Antibody substitutions against coproporphyrinogen oxidase

The target, a bacterial coproporphyrinogen oxidase sequence: MNPDLVRNYLTSLQDRLCATFEEVDGKAKFITDEWKRAEGGGGRTRVIAGGSVIEKGGVAFSDVRGHALPPSATIARPELAGKGFRAMGVSVVQHPLNPYCPTSHMNVRFFCTDGTLIRFVVRRRLRPDAILRLR

The starting antibody Fv, numbered sequentially along each chain: VH: EVQLVESGGGLVQPGGSLRLSCAASGFTKTNYILSWVRQAPGKGLEWVSVIAEDEEAFYADSVKGRFTISRHNSKNTLYLQMNSLRAEDTAVYYCARIGPFDGVWGQGTTVTVSS VL: DIVMTQSPSFLSASVGDRVTITCRASQGIDDFLAWYQQKPGKAPKLLIYAADLLDSGVPSRFSGSGSGTEFTLTISSLQPEDFATYYCQQNYDFLRITFGQGTKLEIK

Backbone model:
Amino acid sequence: MNPDLVRNYLTSLQDRLCATFEEVDGKAKFITDEWKRAEGGGGRTRVIAGGSVIEKGGVAFSDVRGHALPPSATIARPELAGKGFRAMGVSVVQHPLNPYCPTSHMNVRFFCTDGTLIRFVVRRRLRPDAILRLR
Amino acid sequence: EVQLVESGGGLVQPGGSLRLSCAASGFTKTNYILSWVRQAPGKGLEWVSVIAEDEEAFYADSVKGRFTISRHNSKNTLYLQMNSLRAEDTAVYYCARIGPFDGVWGQGTTVTVSS
Amino acid sequence: DIVMTQSPSFLSASVGDRVTITCRASQGIDDFLAWYQQKPGKAPKLLIYAADLLDSGVPSRFSGSGSGTEFTLTISSLQPEDFATYYCQQNYDFLRITFGQGTKLEIK
């Protein structure tokens, strides 16, 4: 598994999600907040508000590093003790303007060390009738 | 390193106004998400507001319509304008950058609303 | 709002004890949970992010676990400098973060 390919996939996913949300809304545009983390890595958070369909929303990409794996990761894999980690992901929150539409969430997360995947998670709580197309 | 320094706290009467400032340094970009979080004496932490850009801000229900968060375009400064202050607004106010992988806080500035 | 509930609200323990603090979310928040330590008169300090990842410089006696709605913070061997109040915080809704009510830890 190549973490840089995962990063490229996740930043592309963020771009596609933002484009889809803007198309569905038809009015508001995302603004971008790029940030860096002192321990290494950073992220790119995009926020939209005041739309015709979307009251407020965000699509956040993160790519962060740490110097020590948690004990839960090294108990089952003792050869990883003392290794650093890389955590990447895309997180979505969408508050629709329609009060009868619940908040939507999506999360994709990769957690790895030295290119070894430790954890991959996909969670979705998107409404089907308010669908944002992934792709 | 990212540093956040709050100022502008003080004593004010109920119904009064006060403006807090947060000086931010060490960011590589001028467009960053910052929050105000407050803590009443002996109580827990309460999120107050967040701003991504000058025009896009979100507020806790307890302060909506009374507080306005803003950012000065030419400076790394975040403001919290507090109007119609009440006794329950008495707290230490922190400026913070809080994300899934980060939590950077200033030292706080104290606001006391008392007759 | 996503309500975060901590237990216990306060805890008294001795140096060397193992202590556990629990945080429950009112809905699933995946692993978007942070733990903060706050000492009297100081700003909160990040201990753990993403439920189980230690922030830089945090002693290894601190650990976090959990996902979904149930989370724990554990101090494996309590030290005198661990006297503080501990808060959990969700950033699953990163436009509307919320905190637990806090757990005050006193050292006997």

All structures and binding effects here are inferred by computation, and none is measured.

1. Problem: Heavy Asn31 and Tyr32 lie by target Asp33, while light Phe94 and Leu95 cover target strands around Val47, Ala60 and Val93. What does heavy N31S/Y32F with light F94D/L95G do? Solution: The mutant is predicted to bind far worse than the starting design, our reference, and has no reliable pose. Stripping hydrophobic side chains from a nonpolar patch is a plausible cause, though no substitution is isolated.

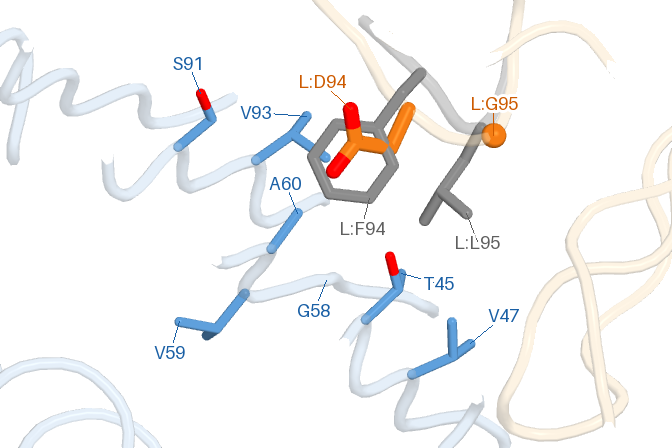
Light F94D/L95G on the reference pose, with old side chains gray, new ones orange and target residues, including Val47, Ala60 and Val93, blue. These views use one predicted model apiece and draw its polar contacts as dashes; a bond that most other predictions lack is treated as absent in the text.

2. Problem: Light Leu53 rests against target Pro70, Phe85 and Phe111. How does light L53Y fare? Solution: Predicted binding is about the same, and the reference stays. Tyrosine keeps those partners, suggesting that this hydrophobic patch accepts a ring without rewarding it.

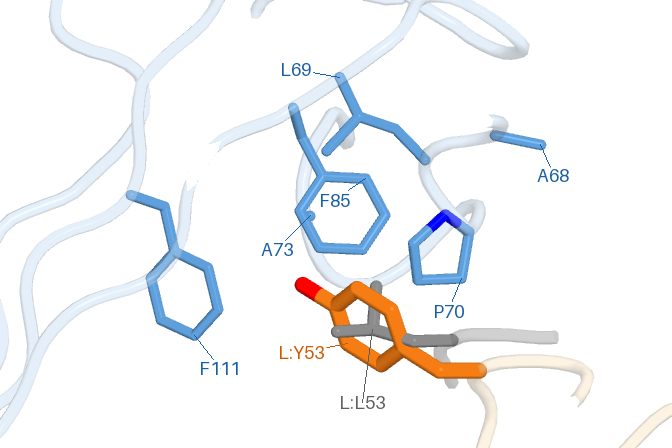
Light L53Y beside target Pro70, Phe85 and Phe111.

3. Problem: Heavy Ile33 touches target Asp33 and Thr45, light Ser56 meets target Glu39, and heavy Phe58 and light Leu95 share target Val47 and Lys56. What follows from heavy I33H/F58Q with light S56N/L95D? Solution: The predicted effect is strongly negative, with no dependable pose. Polar groups probably make poor replacements for the hydrophobic cover around target Val47.

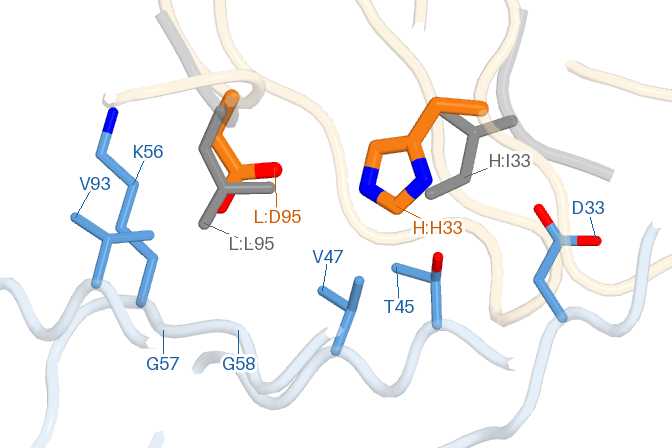
Light L95D and heavy I33H on the reference pose, near target Asp33, Thr45, Val47 and Lys56.

4. Problem: Heavy Ile33 lies on target Asp33 and Thr45, and heavy Glu56 on target Ile31. Light Asp52 bonds to target Ser72 and Arg119, and light Leu53 covers target Phe85 and Phe111. What about heavy I33L/E56K with light D52P/L53V? Solution: This mutant is predicted to bind much worse, and its placement is uncertain. Proline cannot supply the aspartate's salt bridge or hydrogen bond, which may be part of the cost.

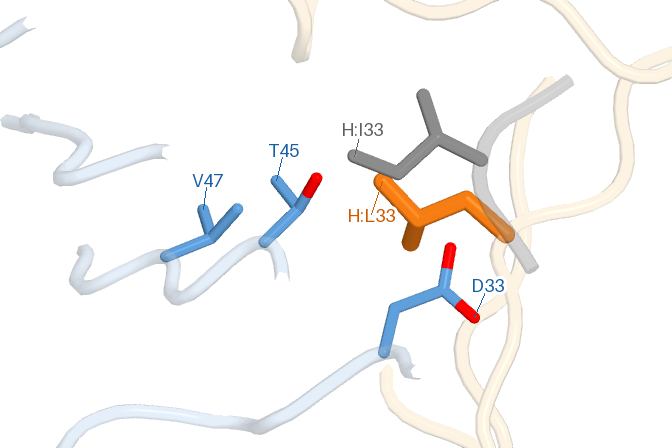
Heavy I33L beside target Asp33, Thr45 and Val47.

5. Problem: Heavy Phe58 and light Leu95 flank target Val47, light Asp30 bonds to target Asn107 and Arg123, and light Tyr49 to target Arg37. What comes of heavy F58S with light D30N/Y49H/L95V? Solution: Predicted binding falls sharply, and no convincing pose emerges. Smaller side chains around target Val47 and the loss of a charge facing target Arg123 could both contribute.

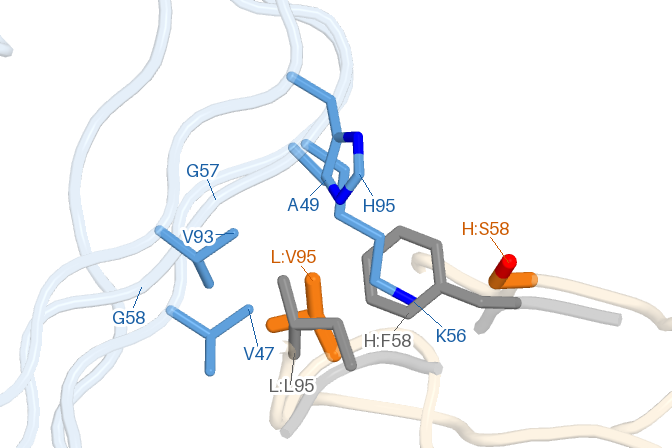
Light L95V and heavy F58S near target Val47, Ala49 and Lys56.

6. Problem: Heavy Asn31 grazes target Asp33, and light Gly28 target Arg125. Light Phe32 lies on target Ser91 and Asn107, and light Leu53 on target Pro70, Phe85 and Phe111. What does heavy N31G with light G28I/F32L/L53T do? Solution: It is predicted to bind worse. Light Thr53 retains only target Phe85, light Leu32 makes faint contact, and hydrogen bonds to target Asn107 and Arg37 disappear. Thinner packing probably contributes, while the other new residues add no firm contact.

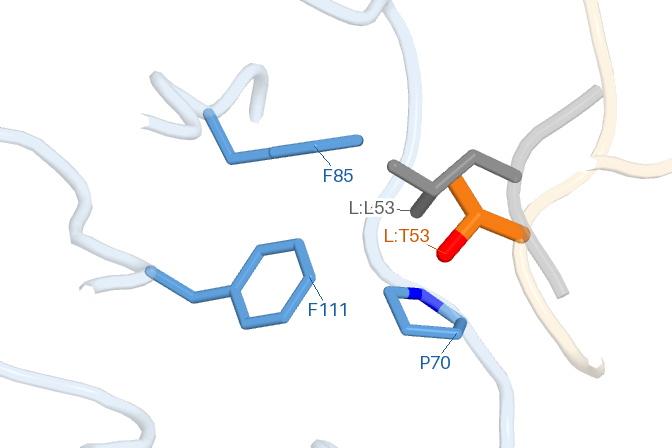
Light L53T beside target Pro70, Phe85 and Phe111.

7. Problem: Light Tyr92 leans on target His105 and hydrogen-bonds to target Arg125. What happens with light Y92F? Solution: The predicted effect is roughly neutral, so the reference stands. The ring still meets target His105, while the hydrogen bond goes, as does a distant salt bridge from heavy Lys29 to target Glu34. The hydroxyl appears dispensable.

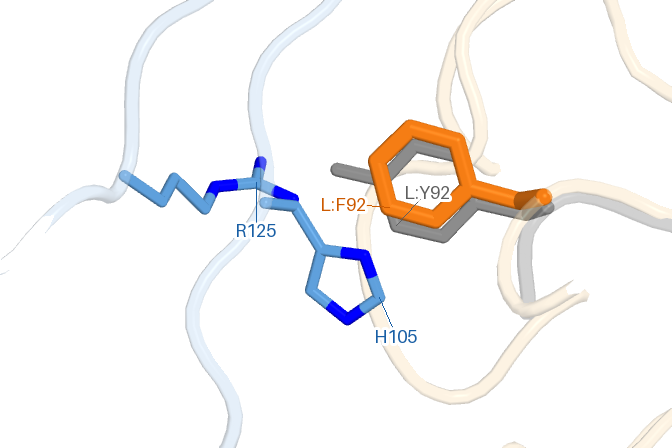
Light Y92F with target His105 and Arg125.

8. Problem: Heavy Ile33 touches target Thr45 and Asp33, bonding to the latter through its backbone. How does heavy I33Y fare? Solution: The mutant is predicted to bind far worse and lacks a trustworthy pose. This substitution alone is responsible. Tyrosine's hydroxyl may be hard to accommodate here, but there are no contacts to confirm that.

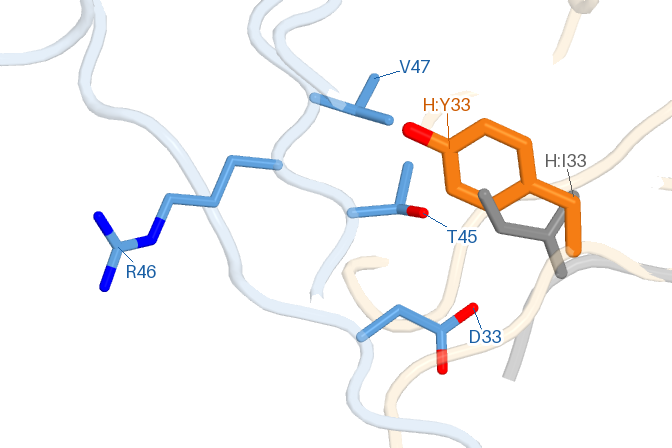
Heavy I33Y on the reference pose, near target Asp33, Thr45 and Val47.

9. Problem: Light Gly28 only brushes target Arg125. What does light G28E do? Solution: The predicted effect is positive, and this mutant becomes the reference. Glutamate forms salt bridges with target Arg123 and Arg125, although heavy Lys29 loses its bridge to target Glu34. The likely gain comes from extending a negative charge toward arginines that glycine leaves unpaired.

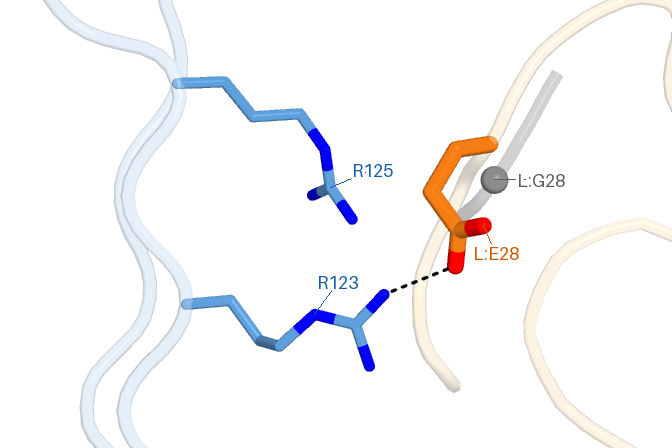
Light G28E with target Arg123 and Arg125.

10. Problem: Heavy Ile33 contacts target Asp33 and Thr45, and heavy Glu56 lies against target Ile31. What follows from heavy I33F/E56L? Solution: The pair is predicted to bind better and joins light G28E in the reference. Heavy Leu56 spreads across target Ile31, Val47 and Ala49, a nonpolar surface that should suit it better than glutamate. Heavy Phe33 keeps the backbone bond and rests on target Asp33, so ring size alone is unlikely to explain tyrosine's result. The credit cannot be divided.

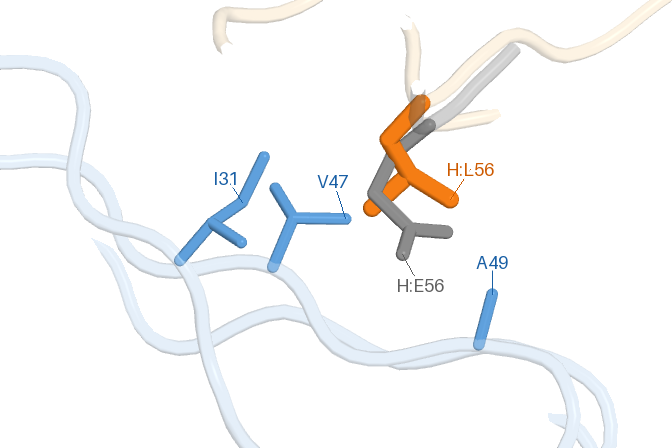
Heavy E56L beside target Ile31, Val47 and Ala49.

11. Problem: Heavy Glu53 now sits loosely beside target Ile31 and Thr32. What about heavy E53D? Solution: Predicted binding hardly changes, and the reference is kept. Aspartate settles against target Ile31 and heavy Asn31 gains a bond to the target Thr32 backbone, but heavy Arg97 leaves target Trp35. These small changes may cancel.

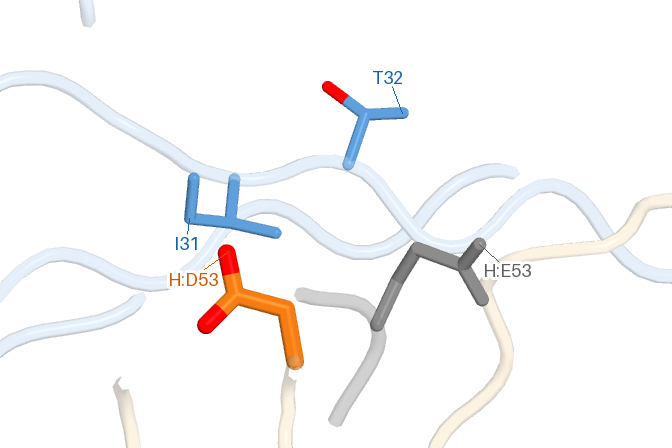
Heavy E53D with target Ile31 and Thr32.

12. Problem: Heavy Glu53 skims target Ile31, and heavy Phe101 lies on target Ser62 and Val64. Light Asp31 pairs with target Arg109, and light Asp93 bonds to target His95. What comes of heavy E53P/F101Y with light D31N/D93L? Solution: The predicted effect is strongly negative. The pose shifts, heavy Tyr101 trades target Val64 for Trp35, and heavy Leu56 and Phe58 leave target Val47. Both aspartates' polar links vanish, and they may have helped hold the antibody in register.

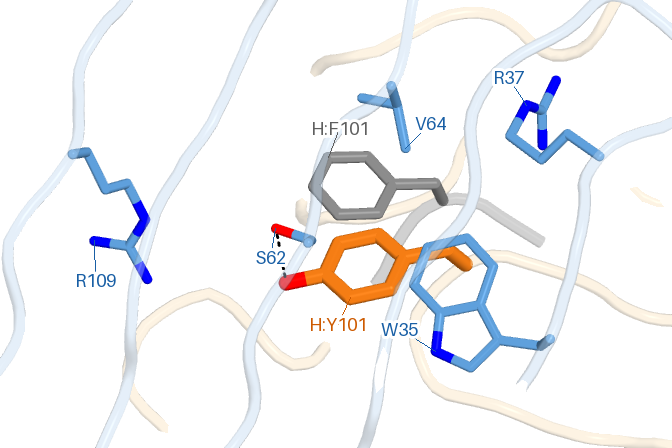
Heavy F101Y among target Trp35, Ser62, Val64 and Arg109.

13. Problem: Heavy Asp102 lightly touches target Lys36 and Arg37, while light Asp30 bonds to target Asn107 and Arg123. How does heavy D102G with light D30P fare? Solution: This mutant is predicted to bind worse. Light Pro30 still touches target Arg123 but forms neither the salt bridge nor the hydrogen bond, and heavy Gly102 has no lasting contact. Removing acids from beside basic target residues is the likely cost.

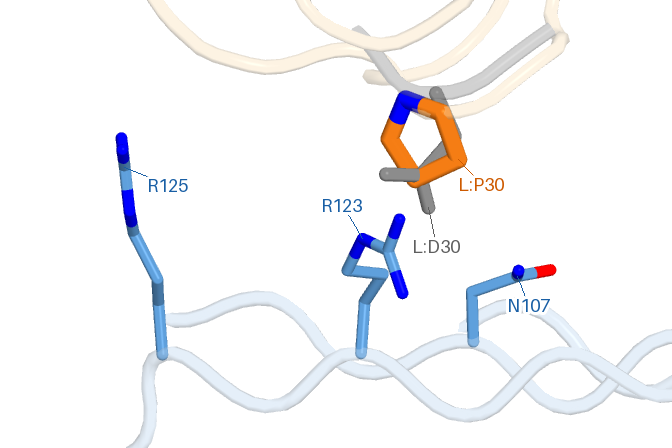
Light D30P with target Asn107, Arg123 and Arg125.

14. Problem: Heavy Tyr32 bonds through its backbone to target Asp33, heavy Glu55 and Gly99 have no stable target contact, and light Phe32 lies on target Ser91 and Asn107. What does heavy Y32K/E55R/G99N with light F32N do? Solution: It is predicted to bind better, and the whole set enters the reference. Heavy Asn99 meets target Trp35 and hydrogen-bonds to Thr45, while light Asn32 bonds to target Asn107 and Arg109. Heavy Lys32 keeps the backbone bond, and heavy Arg55 stays clear. The asparagines plausibly outweigh lost bonds to target Arg37 by satisfying polar groups, though neither is tested alone.

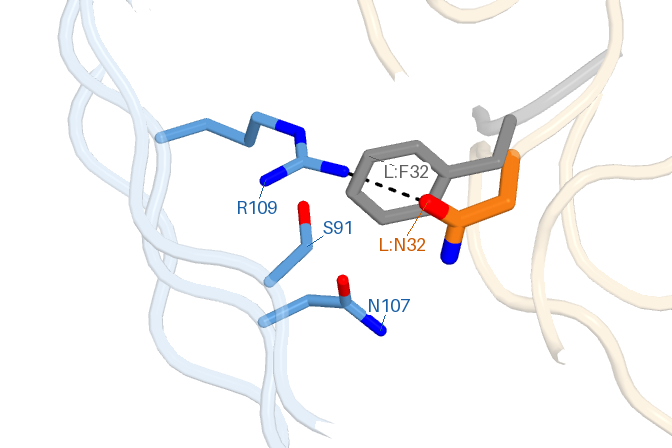
Light F32N with target Ser91, Asn107 and Arg109.

15. Problem: Heavy Pro100 sits on target Ala60 and Ser91, and light Ser56 touches target Glu39. What happens with heavy P100F and light S56Y? Solution: The predicted effect is negative. Light Tyr56 adds contact with target His67, but heavy Phe100 engages only loosely, and the asparagine bonds to target Thr45 and Asn107 are lost. Compact, rigid proline may be what positions its neighbours.

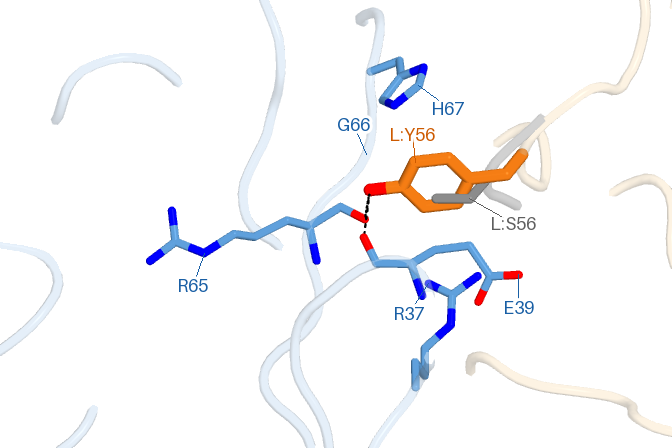
Light S56Y near target Glu39 and His67.

16. Problem: Heavy Phe101 spans target Ser62, Val64, Ala87 to Gly89 and Arg109. Light Ser56 touches target Glu39, light Tyr92 target His105, and light Phe94 target Gly58 to Ala60, Ser91 and Val93. What about heavy F101I with light S56D/Y92F/F94Y? Solution: The mutant is predicted to bind worse, so the reference stays. Light Tyr94 gains hydrogen bonds to the target backbone and light Asp56 to target His67. However, heavy Ile101 no longer reaches target Ala87 to Gly89 or Arg109, and heavy Asn99 loses its bond to target Thr45. The new bonds apparently cannot offset those losses.

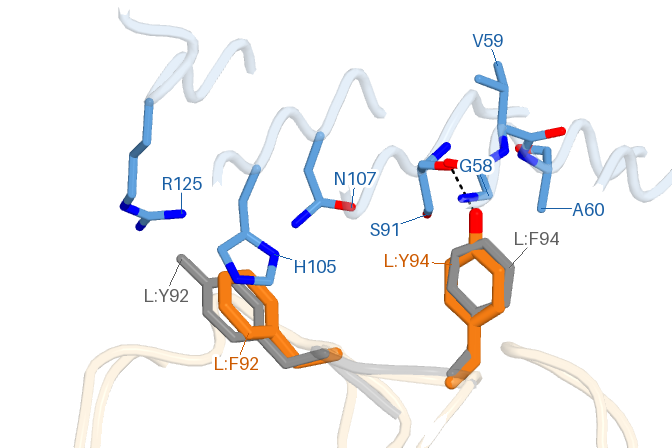
Light F94Y/Y92F near target Gly58, Ala60, Ser91 and His105.

The best design is mutant 14, predicted to bind far better than the start. It carries heavy Y32K/I33F/E55R/E56L/G99N and light G28E/F32N: VH: EVQLVESGGGLVQPGGSLRLSCAASGFTKTNKFLSWVRQAPGKGLEWVSVIAEDRLAFYADSVKGRFTISRHNSKNTLYLQMNSLRAEDTAVYYCARINPFDGVWGQGTTVTVSS VL: DIVMTQSPSFLSASVGDRVTITCRASQEIDDNLAWYQQKPGKAPKLLIYAADLLDSGVPSRFSGSGSGTEFTLTISSLQPEDFATYYCQQNYDFLRITFGQGTKLEIK

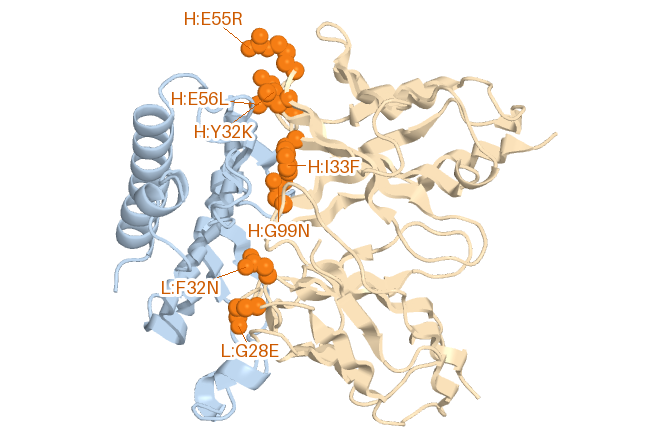
The whole final complex, with the target pale blue, the antibody pale orange and side chains that differ from the start as orange spheres.

What does this target want? The predictions favor hydrophobic cover on its exposed strands: heavy Phe33, Leu56 and Phe58 and light Leu95 around target Val47, light Phe94 over target Ala60 and Val93, and heavy Pro100 and Phe101 across target Ala60, Ser62 and Val64. Light position 53 takes leucine or tyrosine against target Phe85 and Phe111, and light 92 either tyrosine or phenylalanine against target His105.

Around that core, they favor acids at light 30, 31 and 52, facing target Arg123, Arg109 and Arg119, and at light 93 beside target His95. Glutamate at light 28 is predicted to help even alone, although its salt bridges do not persist in the final model. Asparagines at heavy 99 and light 32 appear to suit target Thr45, Asn107 and Arg109.

The predictions disfavor tyrosine at heavy 33. Less certainly, since the evidence comes from combined substitutions, they argue against shrinking the hydrophobic residues around target Val47 or making them polar, removing the paired acids, and replacing heavy Pro100 or Phe101.